Target, an isochorismatase family protein from Priestia: MYKNVKIFRKNKETENHLKENKIEKVVIVGLTTPHYVSTFTRMSDNLGFETYLVSDATAAFAIKGADHAYYPAEQIHTVSLATLDNEFAKVLTTEELIKKLNLTEAIQSY

Starting minibinder, 82 residues: DDDDDDADAPDVPSVPLAGDTIRLFAIAPRRPLPKNYDDDPAESKTIILPANGDGVLRITSSLDPETRRPRVRVEVERIERQ

Predicted starting complex, target first:
Amino acid sequence: MYKNVKIFRKNKETENHLKENKIEKVVIVGLTTPHYVSTFTRMSDNLGFETYLVSDATAAFAIKGADHAYYPAEQIHTVSLATLDNEFAKVLTTEELIKKLNLTEAIQSY
Amino acid sequence: DDDDDDADAPDVPSVPLAGDTIRLFAIAPRRPLPKNYDDDPAESKTIILPANGDGVLRITSSLDPETRRPRVRVEVERIERQ
């Protein structure tokens, strides 16, 4: 409840800044896939931005559920992505994002 | 009702990607992970994206083992050219 009010204030400031700068596409990375990553993704789509979620740049942690079962981190992550893909965001890997958005790949390993 | 307490809100730094219309957001909650999460240290995840054509963004996510706070760091690295 209180968190939702703070999120709305931050989202409104963010929305205004993005629209003032003519932003059309939003790319989301970070932690954790089932929590704020999911919240921000849904909000970004709800605000009308073309939203991309980077599957190899987001992560979850293992969770002990209310049923006392252990849920491995990768399972939590994969299921969380599934709930977001095609409904709120296009879920891509970093490599797919670079190709999709025509970003320049300039990395050489050293 | 001028409550500017953003200390509990997630960090949402943003970085422009190539092109003026694309913005990357890096999400990191400021609170420690809840107790029902695995508190073993995990390796950080790092990805690299092109930035402005002349450099790269290094985006690293990790869990602080002492505070259990998730952290996401966005750094700009120059492409080695010499």

The site centred on a hydrophobic target strand. The binder's second strand paired with it through backbone hydrogen bonds, while its other strands and loops covered the surroundings, including target Leu31 and Phe61. Every structure and binding effect here was computed, and none was measured. Each design was compared with its parent, the best so far, and only improvements were carried forward.

Leu49Tyr + Ile79Met gave a predicted loss. In the binder's third strand, Leu49 had touched target Thr94, Leu97 and Ile98, but tyrosine missed Ile98, perhaps fitting that helix less well. Methionine also lost the loop contact that Ile79 had made with target Ala106.

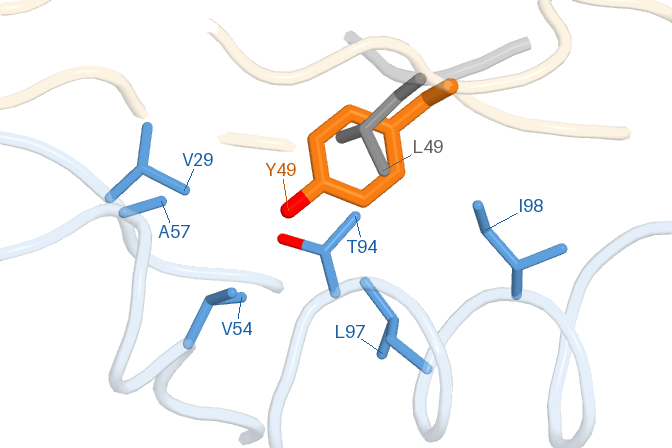
Leu49Tyr near target Thr94, Leu97 and Ile98, with the old side chain gray, the new one orange and target residues blue. The close-ups each come from a single predicted structure, whose polar contacts are dashed; the description keeps to bonds found in a majority of the models.

Phe25Arg + Ala26Arg was predicted to be very harmful. Phe25, in the pairing strand, had nestled among target Thr14, Leu18, Val26 and Phe40, while Ala26 only grazed target Val29. The new binder could not be placed reliably, plausibly because this largely nonpolar patch could not accommodate the charges.

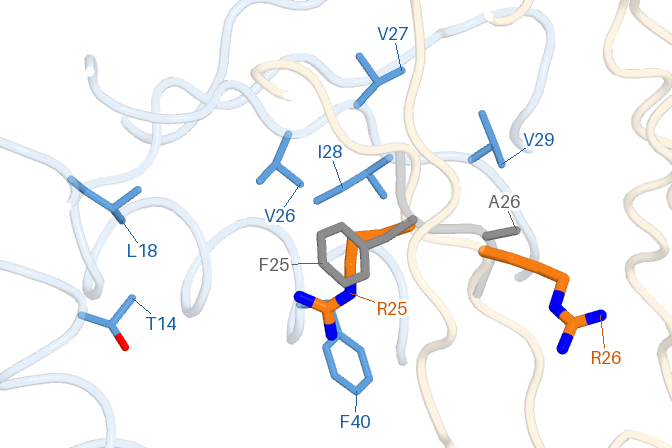
Phe25Arg + Ala26Arg with target Leu18, Val26, Val29 and Phe40.

Glu43Thr came out as harmless in the prediction. Neither side chain at this loop position made lasting contact with the target, and the parent stayed.

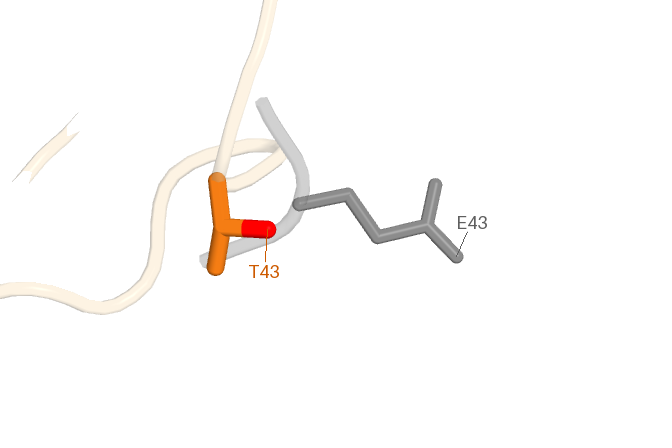
Glu43Thr, with no target residue near enough to draw.

Ala42Ser + Ser61Leu brought a predicted gain and became the parent. In the fourth strand, Ser61 had touched only target Leu31, whereas leucine also reached Gly30, Ala57 and Thr58. Filling that space seemed the likelier cause, but the binder's new Ser42 brushed target Ala59 and Ala60, and neither change was tried alone.

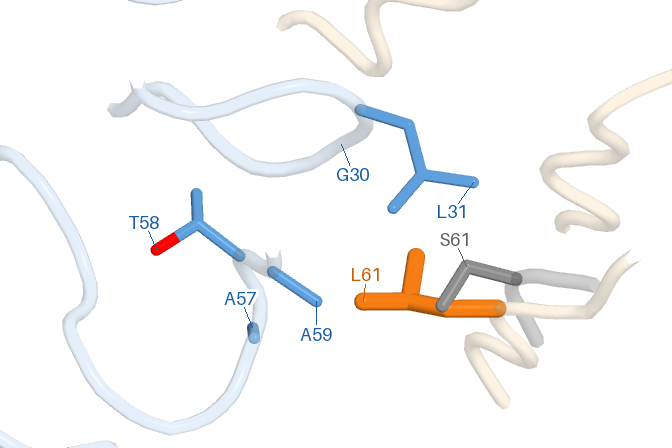
Ser61Leu among target Gly30, Leu31, Ala57 and Thr58.

Leu17Ala + Arg23Gln left predicted binding about level. Alanine gave up light loop contacts with target Val27 and Leu103. Gln23 preserved the strand pairing and added hydrogen bonds to target Asn4 and His17, so gains and losses may have cancelled.

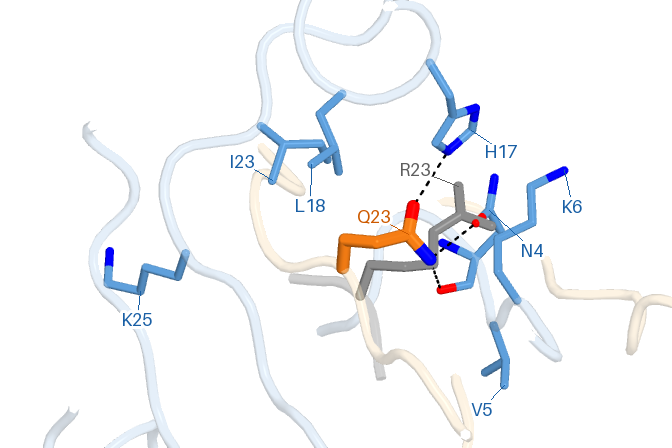
Arg23Gln beside target Asn4, His17, Leu18 and Ile23.

Pro10Ser + Thr21Lys + Asn36Asp, all in loops, was predicted to be harmless. Ser10 lost proline's contact with target Tyr36, and Asp36 lost a backbone hydrogen bond to target Lys64. Lys21 extended its contacts beyond target Glu24 to Lys22 and Ile23, possibly compensating.

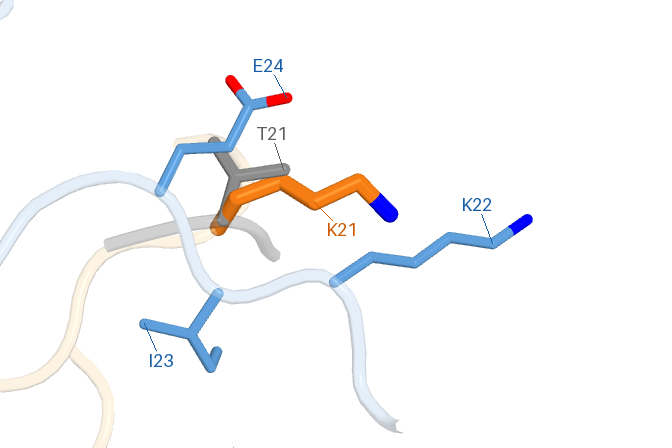
Thr21Lys with target Lys22, Ile23 and Glu24.

Thr21Gly + Asn36Asp + Ile47Phe produced a predicted loss. Glycine kept the backbone bonds but no longer rested against target Glu24, while Phe47 touched target Asp56 as well as Ala57. Asp36 again let go of target Lys64, but that had been tolerated in the previous design, which cast more suspicion on the other two changes.

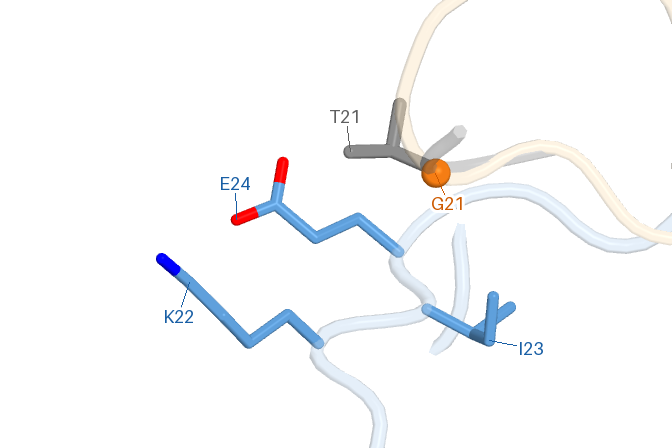
Thr21Gly with target Lys22, Ile23 and Glu24.

With Thr21Lys + Leu63Trp + Arg71Tyr, the prediction hardly moved. Lys21 formed a salt bridge to target Glu24, with no net benefit to the design. The new aromatics simply inherited the old contacts, Trp63 lying against target Phe61 and Tyr71 skimming target Leu31.

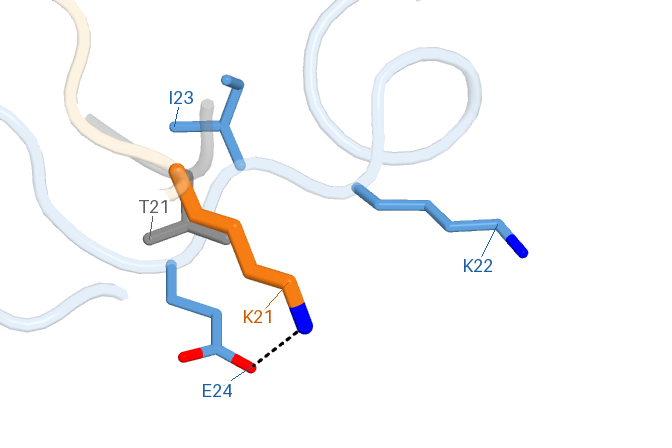
Thr21Lys beside target Glu24 and its neighbours Lys22 and Ile23.

Leu24Ile + Leu33Thr caused a large predicted loss. Ile24 still met target Val27 and Val29, but Thr33 lost leucine's contact with target Phe61. Uncovering that ring may have been costly, as may placing a beta-branched side chain at binder position 24.

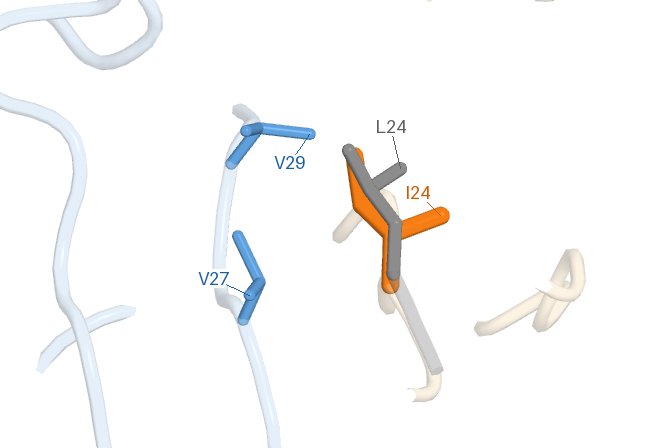
Leu24Ile against target Val27 and Val29.

Asp39Pro was predicted to be helpful and was carried forward. The aspartate had made no stable target contact, whereas proline lay against target Phe61. Proline rings pack well on aromatic faces, and the restricted backbone may also have steadied this binder loop.

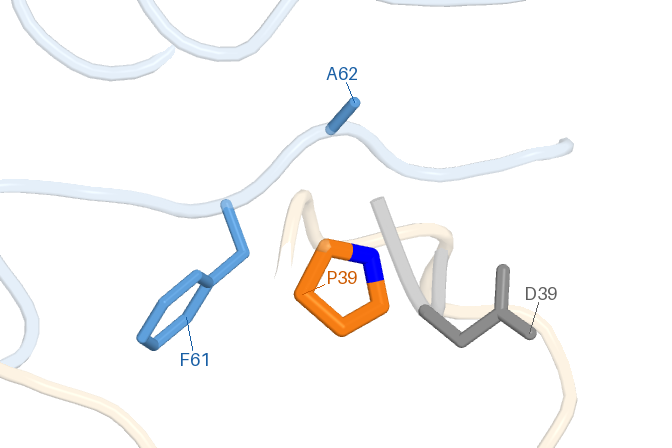
Asp39Pro beside target Phe61 and Ala62.

Val12Phe + Ala26Pro made little predicted difference. In the first strand, Phe12 kept target Phe40 and added Asn11 and Thr14, while Pro26, like alanine, scarcely reached target Val29. Contacts lost elsewhere, with target Leu31 and Asp56, may have offset the extra packing.

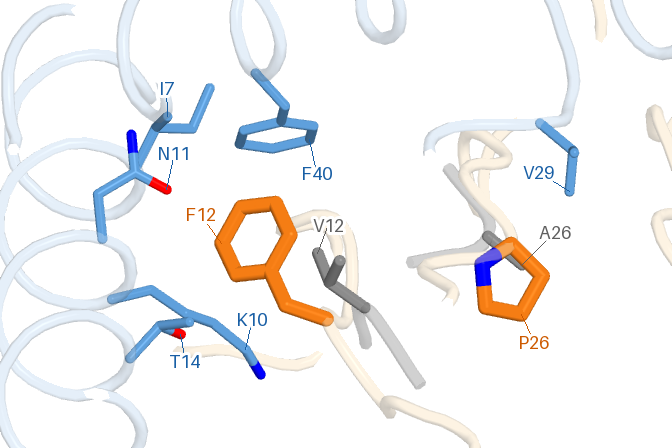
Val12Phe + Ala26Pro with target Asn11, Thr14, Val29 and Phe40.

Asp38Ser was predicted to be harmful. Both residues held a backbone bond to target Ala62, but the parent's aspartate also leaned on target Tyr70 and hydrogen-bonded to it. The shorter, neutral serine did neither, which probably contributed.

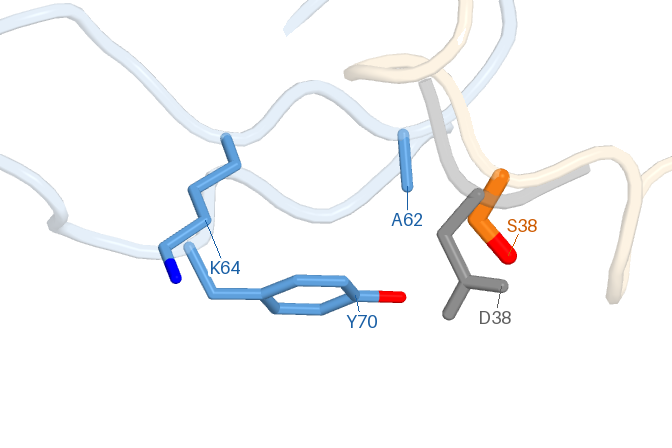
Asp38Ser near target Ala62, Lys64 and Tyr70.

Thr21Lys + Leu24Tyr + Tyr37His led to a large predicted loss. Lys21, tolerated earlier, again formed its salt bridge. Tyr24 lost target Val29, and His37 kept target Ile63 but lost Phe61 and the hydrogen bond to His35. A bulky, polar-tipped ring may have suited the target's valines poorly, though its effect was not isolated.

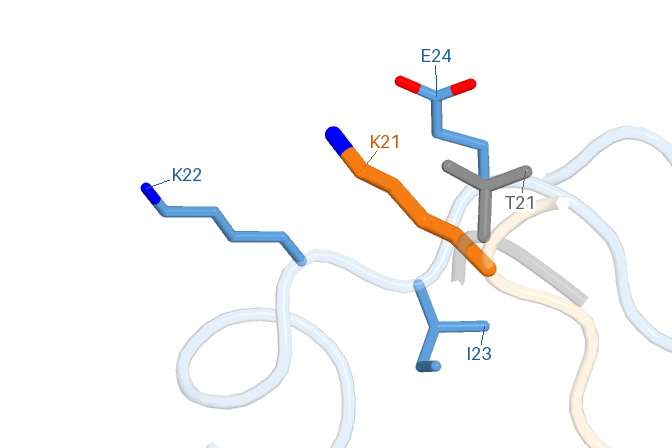
Thr21Lys alongside target Lys22, Ile23 and Glu24.

Leu24Val + Phe25Tyr + Arg31Tyr was predicted to be very harmful. Val24 still reached target Val27 and Val29, Tyr25 lost target Thr14, and the formerly unengaged position 31 gained a hydrogen bond to target Tyr36. The contacts hardly explained so large a drop, though looser packing by valine or a buried hydroxyl on Tyr25 might.

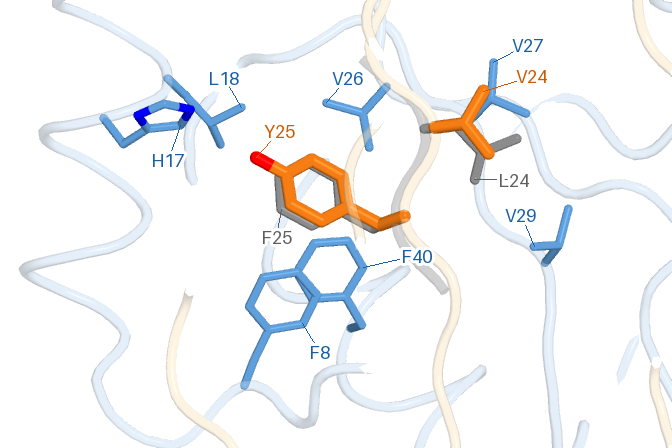
Leu24Val + Phe25Tyr among target Leu18, Val26, Val27, Val29 and Phe40.

For Ile27Gln + Pro29Val, the result was a predicted loss. Glutamine gave up isoleucine's contacts with target Val37 and Phe40 and its backbone bond to target Val29, suggesting that this spot favored a nonpolar side chain. The binder's new valine exchanged packing against target Leu31 and Tyr36 for a backbone bond to that leucine.

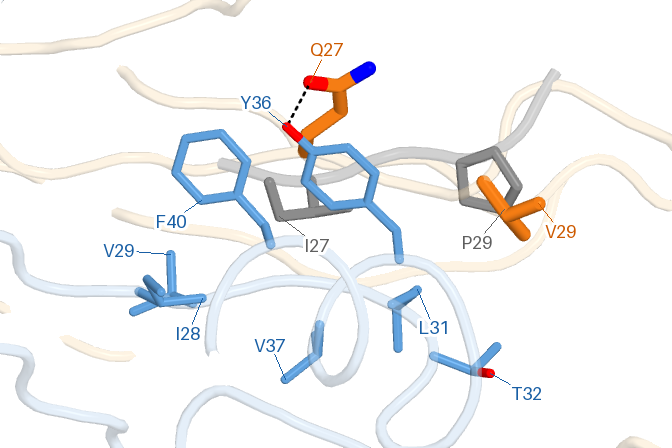
Ile27Gln + Pro29Val with target Val29, Leu31, Tyr36, Val37 and Phe40.

Arg23Glu + Tyr37Gln + Leu63Phe gave a predicted gain and became the parent. Glu23 kept the strand pairing and hydrogen-bonded to target His17. Gln37 retained only target Ile63, and Phe63 took over leucine's contact with target Phe61. Elsewhere, binder Asp11 formed a salt bridge with target Arg9, and binder Val12 a backbone bond with target Phe8. This closer engagement of the first strand may have helped, but no single change could be credited.

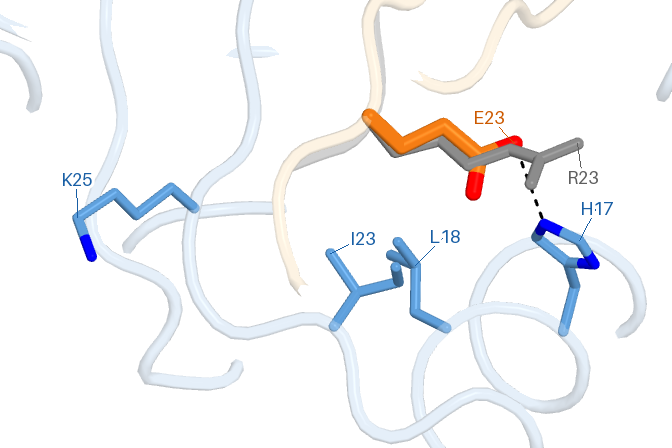
Arg23Glu near target His17, Leu18, Ile23 and Lys25.

Asp6Leu was predicted to be harmful. Neither residue held on to the target from the binder's acidic N-terminal stretch, so direct contacts offered no explanation. Farther along, binder Ser14 lost a hydrogen bond to target Lys6, and binder Arg30 its packing against target Arg9.

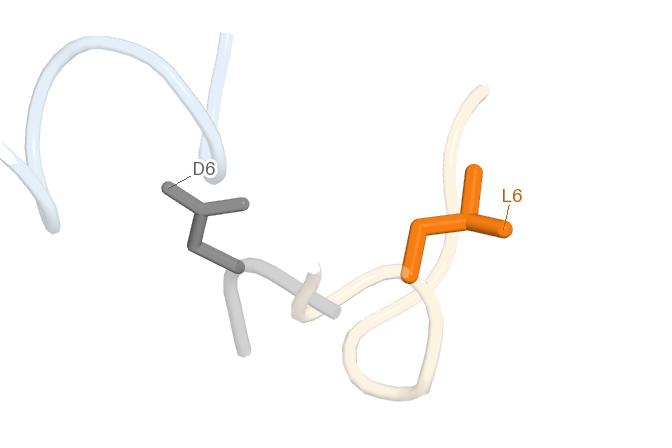
Asp6Leu, with the old binder laid onto the new pose and no target residue near enough to draw.

Ala18Leu resulted in a predicted loss. Alanine had lightly touched target Leu103, and leucine settled against target Val27 instead. Meanwhile, binder Pro10 parted from target Tyr36, and binder Asp11 from target Ile7 and Arg9, so the added bulk may have shifted the preceding segment.

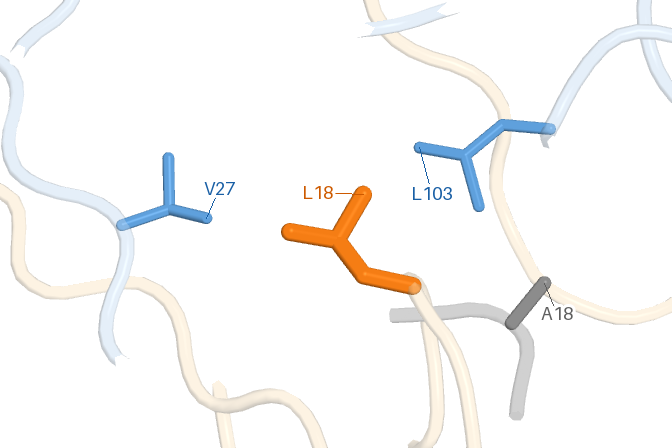
Ala18Leu with target Val27 and Leu103.

The best design overall carried Arg23Glu + Tyr37Gln + Asp39Pro + Ala42Ser + Ser61Leu + Leu63Phe. It showed a large predicted gain over the start, with a confidently modelled interface.

Its sequence: DDDDDDADAPDVPSVPLAGDTIELFAIAPRRPLPKNQDPDPSESKTIILPANGDGVLRITLSFDPETRRPRVRVEVERIERQ

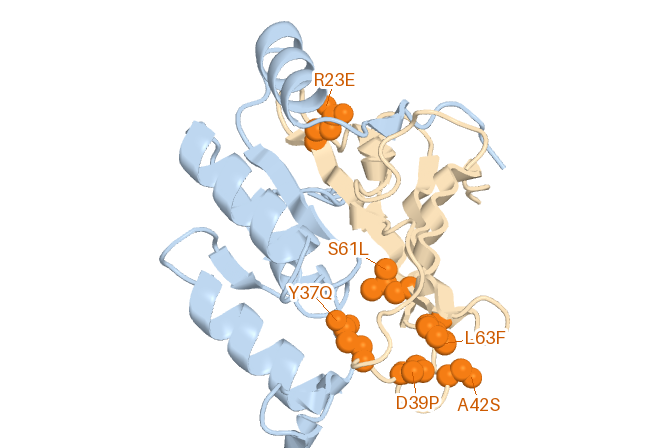
The whole final complex, with the target pale blue, the binder pale orange and side chains that differ from the start as orange spheres.

Against this target, the predictions favored a binder strand paired along target Lys25 to Leu31 and carrying well-fitted hydrophobic side chains. Binder Leu24 covered target Val27 and Val29, binder Phe25 sat among target Leu18, Val26 and Phe40, and binder Ile27 met target Tyr36, Val37 and Phe40. Every design that replaced one of these three fared worse, even with conservative substitutions, although each also carried other changes.

Around that core, the predictions favored leucine at binder position 61, nonpolar cover for target Phe61 from binder Leu33, Pro39 and Phe63, and aspartate over serine at 38. Glu23 and a first strand lying along target Lys6 to Arg9 belonged to the best combination, while tyrosine at binder position 37 was dispensable. The predictions argued against charged or polar groups at the core positions and against leucine at binder positions 6 and 18, and a new salt bridge or larger ring at the rim did not guarantee a gain.